# Fitting a Helical Minibinder to Ribonuclease Z

The surface of ribonuclease Z covered by this binder combines a hydrophobic patch, formed mainly by helices, with a rim of loops and polar side chains. The 79-residue binder lays its first and third helices across it. All structures and binding effects here are computed rather than measured, and may be mistaken.

Target sequence: MAAFSVHILGCGSALPTTHHHPSSQVIDLRDKLYMIDCGEGVQRQFRHEKLHFGRLIHIFISHLHGDHCFGLPGFISTLGLLGRTGTLHVHGPEGIERFLSPILEQFCHRMPYQVEIHTIDASRHALVHEDKSVKVYSIPLSHRIPAVGYLFEEKCRARHLNKAAAEFYNIPLAEYPLIIEGSDYTTPDGRIIPNRHLTTPGTPPRRYAYCSDTEFCPSIVPIIQGVDLLYHEATFMEEDWARAKETFHSTAKEAAEIARQAGAKRLLIGHYSGRYKDVQGLLEEAQSVFKPTIAANERMRIDL

Starting binder: MSEIDVIIKIFKSAFKIMKKHFKKAKKKGRKLNEKEKKEVLEEIRKEIEKENDKGFDFDEGWIEQFINTFKDILEERNE

Computed backbone of the complex, before any changes:
Amino acid sequence: MAAFSVHILGCGSALPTTHHHPSSQVIDLRDKLYMIDCGEGVQRQFRHEKLHFGRLIHIFISHLHGDHCFGLPGFISTLGLLGRTGTLHVHGPEGIERFLSPILEQFCHRMPYQVEIHTIDASRHALVHEDKSVKVYSIPLSHRIPAVGYLFEEKCRARHLNKAAAEFYNIPLAEYPLIIEGSDYTTPDGRIIPNRHLTTPGTPPRRYAYCSDTEFCPSIVPIIQGVDLLYHEATFMEEDWARAKETFHSTAKEAAEIARQAGAKRLLIGHYSGRYKDVQGLLEEAQSVFKPTIAANERMRIDL
Amino acid sequence: MSEIDVIIKIFKSAFKIMKKHFKKAKKKGRKLNEKEKKEVLEEIRKEIEKENDKGFDFDEGWIEQFINTFKDILEERNE
């Protein structure tokens, strides 16, 4: 089974804490790495996880608060020092080019590779990237500044040939690859054998949704319906709901309510306020609404 | 002036401060020492505090993240 893993490099909020790093995650899918948010110090966490810098091609920024993007200058510089030659793609909402271009100008003579900047309309659900392995869609979020989440959808997986059926219909071996890819089989006498009679479904495409930062935003539910894993900020406990509302953040209960309404298989919470001594209260609150909830922590690896 | 415009202004000011100190050290035929690196970071902090005086409420956590970002850049460029 091909890997689809999420590595947590940082899951704290803007306020400093001794327990958590600023936001950053790395998706490992079919030997490619994709980063979501780039908090300060991420290059050290990337190295600690023994992730291969050369496999990282795409960075997706949710919004332009410092705890999600201040790591970009240091990380981009590190890739250059490591001898990168391939283009790096940085995606983000309005302002990403204006933020990043002055910084790249400071590194021009030290950059052996190009950085391409892609602006995303944070107000729209749209396809923002596609390659051989994945489609990435934007998720409009509700925050003080333009903010966007990301839905990673694995591309279609090959079907499993029913060998007994193929033998029964005397299907030539040369046809097997086409049938595995989803084709029907036409017999020599013109009869069509439906693909569903010759195969079983492969594992369904896996889907990961990343939603940080946002206040309670039920409009995202249709976009993330049925995801295998939802990452959602849970900055505050419900007892601090007024603070969450004032700052355009979510409570753990609200994060779990989104997961419940969306029918997610699992919820991963993070982006914890530094006001909490530990995350157990946040986790228990979320679990009271949506039982399959996990609390993110640095160096955690979650397999989809 | 939006929050992102202020952040960009602070980044530009921080790079100018670094460039000034590197130029001074180059005239002396050497790299920045530990005292000079602390001076760079303190000047950058003062630029952030100016923006707070204008009504931008960058708290200590935000300031520390920004300073740590530039500390890493400063060390890297001092080589």
């Amino acid at each position: 089974m091909a890997a689809f893993s999420v590595h947590i490099l940082g899951c704290g909020s803007a306020l400093p804490t001794t327990h958590h790093h600023p936001s950053s995650q790395v998706i490992d899918l079919r030997d490619k790495l994709y980063m979501i948010d780039c908090g300060e110090g991420v290059q050290r966490q990337f190295r600690h996880e023994k992730l291969h810098f050369g496999r990282l091609i795409h960075i997706f920024i949710s919004h332009l608060h410092g705890d999600h993007c201040f790591g970009l200058p240091g990380f981009i510089s590190t890739l250059g020092l490591l001898g990168r030659t391939g283009t790096l793609h940085v995606h983000g909402p309005e302002g990403i080019e204006r933020f990043l271009s002055p910084i790249l100008e400071q590194f021009c003579h030290r950059m052996p590779y190009q950085v391409e900047i892609h602006t995303i309309d944070a107000s729209r659900h749209a396809l923002v990237h596609e390659d051989k392995s994945v489609k990435v869609y934007s998720i409009p979020l509700s925050h003080r500044i333009p903010a966007v989440g990301y839905l990673f959808e694995e591309k279609c997986r090959a079907r499993h040939l029913n060998k007994a059926a193929a033998e029964f219909y005397n299907i030539p071996l040369a046809e097997y690859p086409l049938i595995i890819e989803g084709s029907d089989y036409t017999t020599p006498d013109g009869r069509i054998i439906p693909n569903r009679h010759l195969t079983t479904p492969g594992t369904p495409p896996r889907r990961y949704a990343y939603c940080s930062d946002t206040e309670f935003c039920p409009s995202i539910v249709p976009i993330i319906q049925g995801v295998d894993l939802l990452y959602h900020e849970a900055t505050f406990m419900e007892e601090d709901w007024a603070r969450a509302k004032e700052t355009f953040h979510s409570t753990a209960k609200e994060a779990a309510e989104i997961a419940r309404q969306a029918g997610a298989k699992r919820l991963l919470i993070g982006h914890y306020s530094g006001r909490y001594k530990d995350v157990q209260g946040l986790l228990e609150e979320a679990q009271s609404v949506f039982k399959p909830t996990i609390a993110a922590n640095e160096r955690m690896r979650i397999d989809l | 002036m939006s929050e992102i415009d202020v952040i960009i202004k602070i980044f530009k000011s921080a790079f100018k401060i670094m460039k000034k100190h590197f130029k001074k050290a180059k005239k002396k035929g050497r790299k920045l020492n530990e005292k000079e690196k602390k001076e760079v970071l303190e000047e950058i902090r003062k630029e952030i505090e100016k923006e707070n005086d204008k009504g931008f409420d960058f708290d200590e956590g935000w300031i520390e993240q920004f300073i740590n970002t530039f500390k890493d850049i400063l060390e890297e460029r001092n080589e």

Each candidate carries mutations in the binder and is compared with the working design, the best sequence so far.

## Helix 3 and the polar rim

E76D leaves the binder's predicted hold on the target about as it was. The shorter acid keeps both the hydrogen bond to target Ser77 and the contact with Leu81, so the extra methylene seems dispensable. The starting sequence remains the working design.

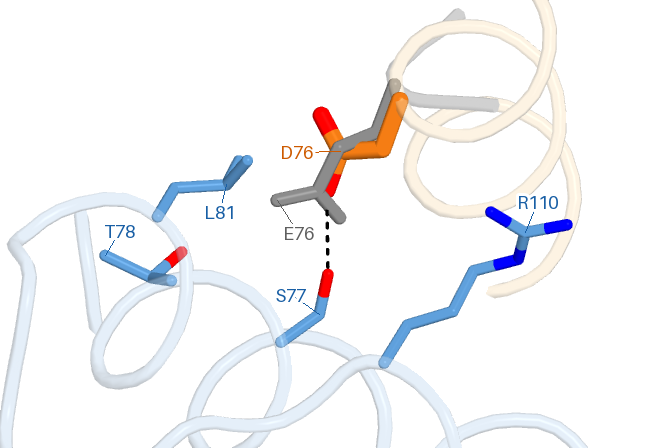
E76D, with the old side chain gray, the new one orange, and target Ser77, Thr78, Leu81 and Arg110 blue. In every panel, a dashed line is a polar contact in that particular model; some don't hold up in repeat predictions, and the text doesn't count them.

Following Q65S/N68D, predicted affinity decreases sharply. Binder Gln65 normally hydrogen-bonds to the backbone of target Ala14, while binder Asn68 rests against target Glu40. Serine may fall short, and aspartate may repel the glutamate, but the candidate cannot be placed reliably enough to tell. Neither mutation is kept.

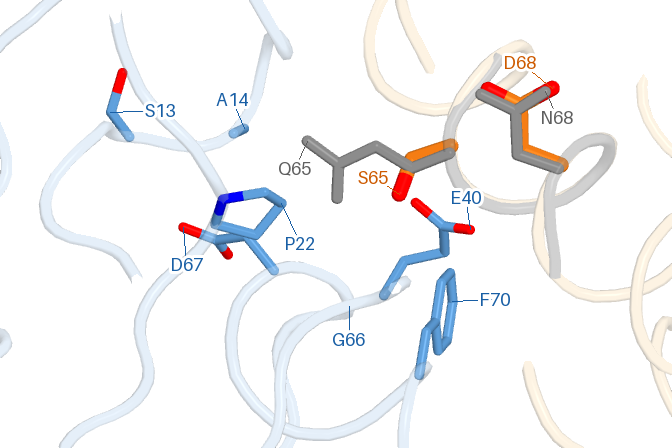
Q65S/N68D near target Ala14, Glu40 and Asp67.

## Helix 1 and the contacts around it

The model indicates that I4K/D72N greatly weakens the interface, and the pair is dropped. No trustworthy arrangement emerges. Lysine brings a charge to where binder Ile4 meets target Leu64, while asparagine cannot reproduce the salt bridge from binder Asp72 to target Arg44. Either could be responsible.

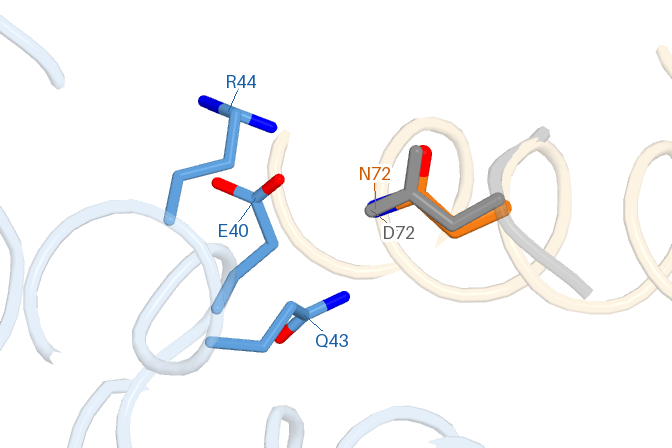
D72N beside target Glu40, Gln43 and Arg44.

The D5H/K12M/F15N/N68L variant's affinity is estimated to be far lower than the working design's, and it is discarded. Its binding geometry is uncertain. Plausible costs include the salt bridge from binder Asp5 to target Arg98 and the packing of binder Phe15 against target Ile103, but the four mutations cannot be separated.

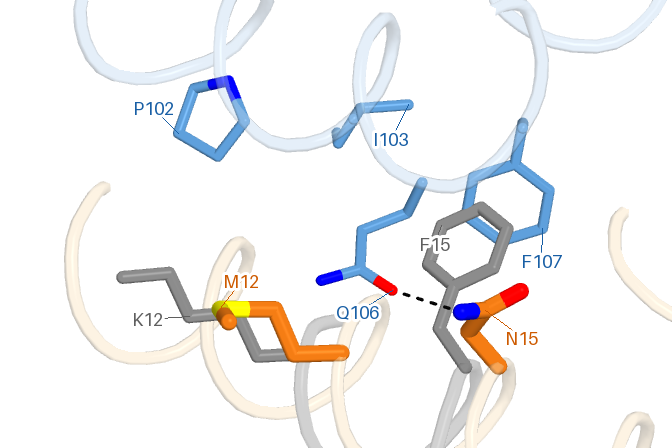
K12M/F15N with target Pro102, Ile103, Gln106 and Phe107.

Taken on its own, I7M appears to favor binding in the model. Binder Ile7 touches target Phe99, whereas methionine reaches Phe70 as well. Its longer, flexible chain probably suits the space between these aromatic rings. Binder Glu3 also gains a hydrogen bond to target His65. This candidate becomes the working design.

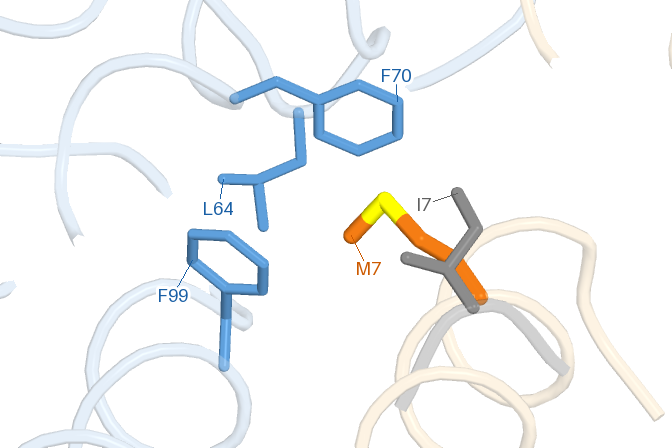
I7M among target Leu64, Phe70 and Phe99.

I4P/M7F leaves the predicted hold looser, so Ile4 and Met7 stay. The new phenylalanine additionally reaches target Pro73 and Ile103, but the binder shifts, and its Glu3 loses polar links to target His65 and Arg144. Ring bulk or proline's constrained backbone could drive the movement. Extra contacts at one position need not improve the whole interface.

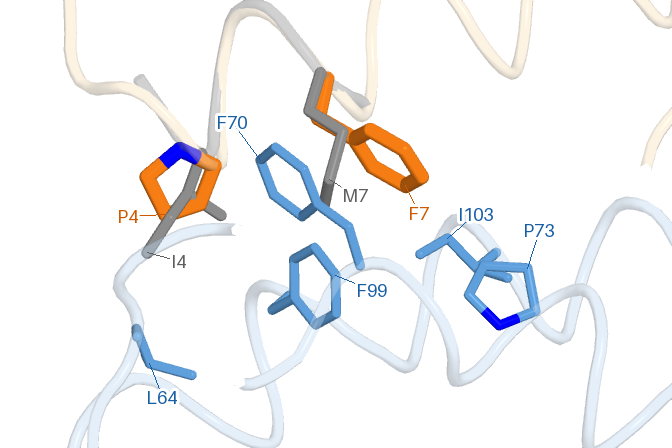
I4P/M7F near target Leu64, Phe70 and Phe99, with the old binder superimposed on the new placement.

## Along the edges of the hydrophobic patch

Following F15I/E76N, predicted affinity increases, and both mutations enter the working design. Binder Ile15 keeps target Ile103 and Gln106 as neighbors and adds Pro102 and Phe107. Binder Met18 and Phe22 also reach target Phe107, perhaps because the smaller side chain allows a closer approach. On helix 3, Asn76 hydrogen-bonds to target Thr78 as well as Ser77, consistent with an amide's ability to both donate and accept. Each mutation's share of the gain is unknown.

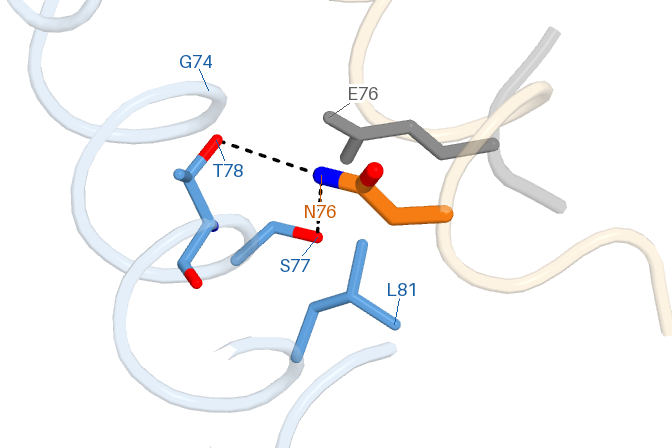
E76N with target Gly74, Ser77, Thr78 and Leu81.

The model finds that D5N/F11L leaves the interface about as strong as before. A hydrogen bond replaces the salt bridge to target Arg98, and leucine retains target Phe99 and Ile103 while losing Phe70 and Pro73. The contacts do not explain why these losses cost so little. The working design keeps Asp5 and Phe11.

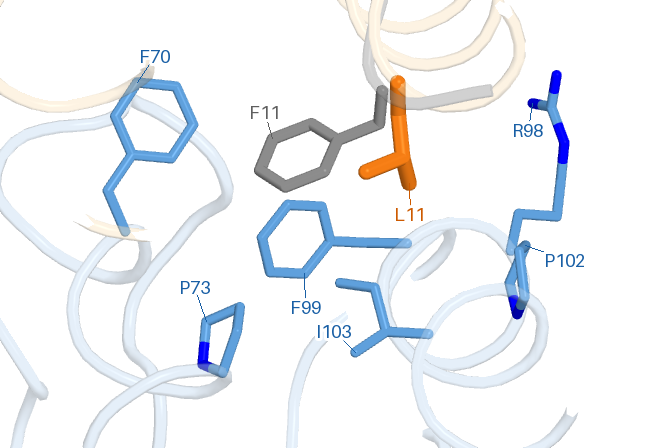
F11L facing target Phe70, Pro73, Phe99 and Ile103.

The E3S/K19R variant's affinity is estimated to be close to the working design's, and it is not adopted. Arginine preserves lysine's hydrogen bond to target Gln106. Serine gives up the links to target His65 and Arg144 and only grazes Ile145, suggesting that those polar contacts are not essential.

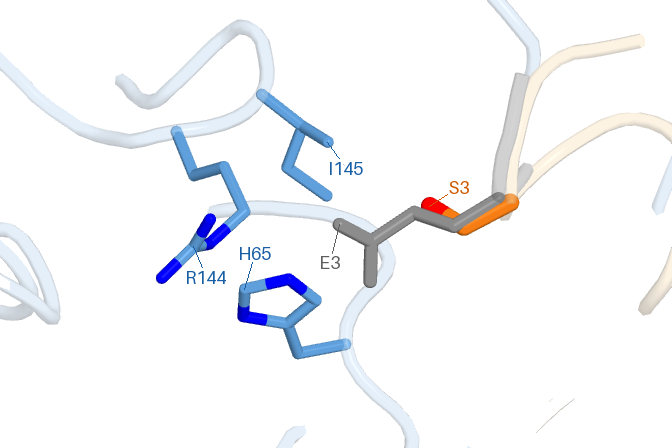
E3S beside target His65, Arg144 and Ile145.

## The target loop beside helix 3

Taken as a set, S2D/I8V/Q65R/T69A is predicted to favor binding, and all four are carried forward. Where binder Gln65 hydrogen-bonds to the backbone of target Ala14, arginine engages the backbones of Ser13, Ala14 and Leu15 and forms a salt bridge with Glu40. A long, positive hydrogen-bond donor plausibly suits this cluster of carbonyls beside an acid.

Binder Asp2 adds a salt bridge to target Arg98, where serine had no steady partner. Binder Val8 trades target Arg98 for Pro102, and binder Ala69 rests against target Phe70, giving up threonine's hydrogen bonds to the target backbone. No single mutation can be credited.

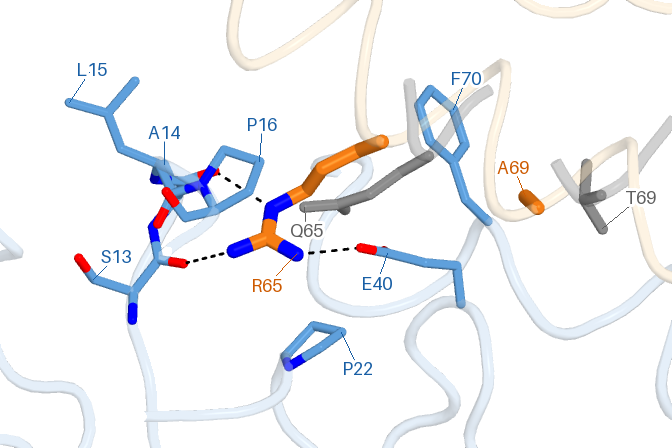
Q65R/T69A with target Ser13, Ala14, Leu15, Glu40 and Phe70.

G61L leaves the computed hold looser and is rejected. Leucine settles against target Leu15 and Pro16, which glycine scarcely reaches, but binder Arg65 loses its hydrogen bond to target Leu15 and its contacts with Pro16 and Pro22. The added bulk seems to crowd a more useful neighbor.

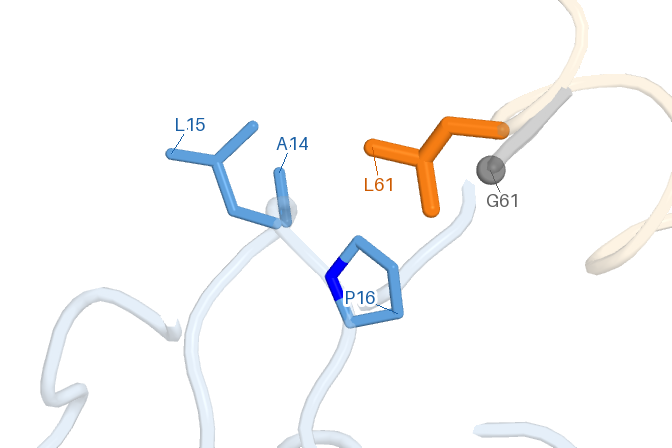
G61L against target Ala14, Leu15 and Pro16.

Predicted affinity is maintained following E64T. Both side chains lie against target Pro16, so this contact apparently does not require a charge. The working design retains Glu64.

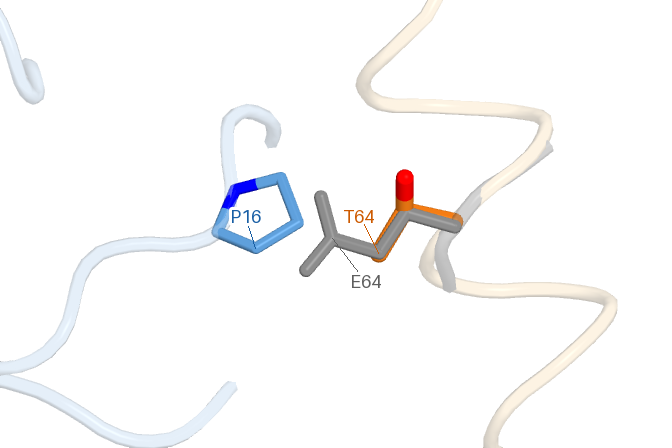
E64T next to target Pro16.

## Both helices over the hydrophobic patch

According to the model, I4R/V8F/N68R/A69P severely weakens the interface, and it is set aside. Without a dependable structure, explanations are tentative. Arginine replaces binder Ile4 in largely nonpolar surroundings, phenylalanine may crowd target Phe99 and Pro102, and proline may distort helix 3 over target Phe70. Any attraction between binder Arg68 and target Glu40 fails to compensate.

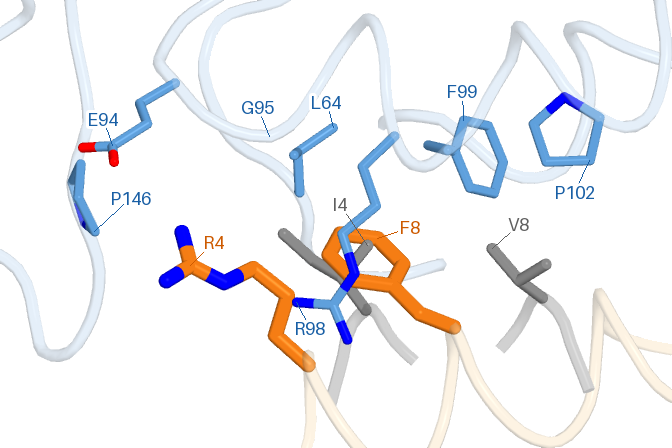
I4R/V8F near target Leu64, Arg98, Phe99 and Pro102.

The D2T/M7K/F11Y/I73E variant's affinity is estimated to be far below the working design's, and it is not kept. No convincing complex forms. Charges replace binder Met7, which meets target Phe70 and Phe99, and binder Ile73, which meets target Pro73 and Phe107. Burying them is probably costly, although the added tyrosine hydroxyl and the loss of binder Asp2's salt bridge may contribute.

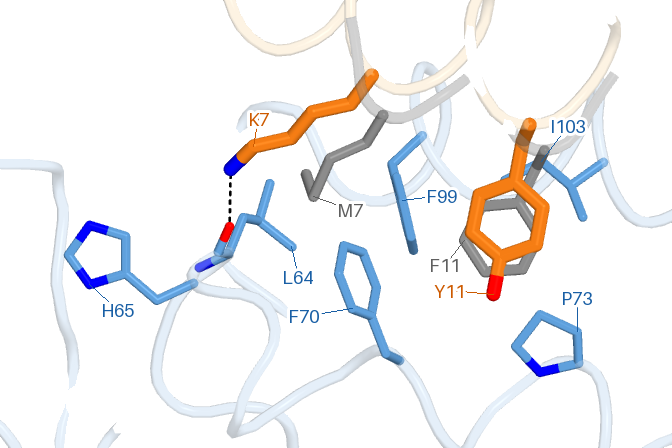
M7K/F11Y among target Phe70, Pro73, Phe99 and Ile103.

## The assembled interface

The best design carries S2D/M7 and its accumulated partners, in full S2D/I7M/I8V/F15I/Q65R/T69A/E76N, and is predicted to bind far better than the start.

Final binder: MDEIDVMVKIFKSAIKIMKKHFKKAKKKGRKLNEKEKKEVLEEIRKEIEKENDKGFDFDEGWIERFINAFKDILENRNE

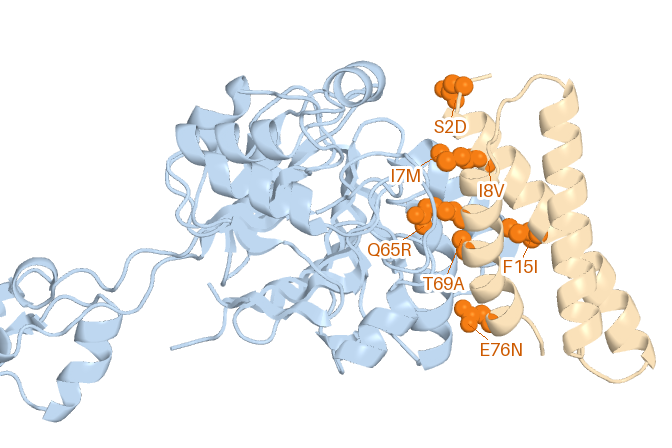
The final complex, with the target pale blue, the binder pale orange, and side chains that differ from the start as orange spheres.

The predictions favor a nonpolar binder face, formed by positions 4, 7, 8, 11 and 15 together with Trp62, Phe66, Ala69 and Ile73, over target Phe70, Phe99, Ile103 and Phe107. Flexible methionine at position 7 is the only improvement isolated by a single mutation.

Around that face, the favored binder has Arg65 for the target loop and Glu40, Asn76 for target Ser77 and Thr78, and acids at positions 2 and 72 facing target Arg98 and Arg44, although the support comes from combined mutations. Binder positions 3, 19 and 64 appear more tolerant. The predictions argue against bulk at position 61 and, less directly, against charges within the nonpolar face, prolines in the contacting helices, and a short side chain at 65 paired with an acid at 68.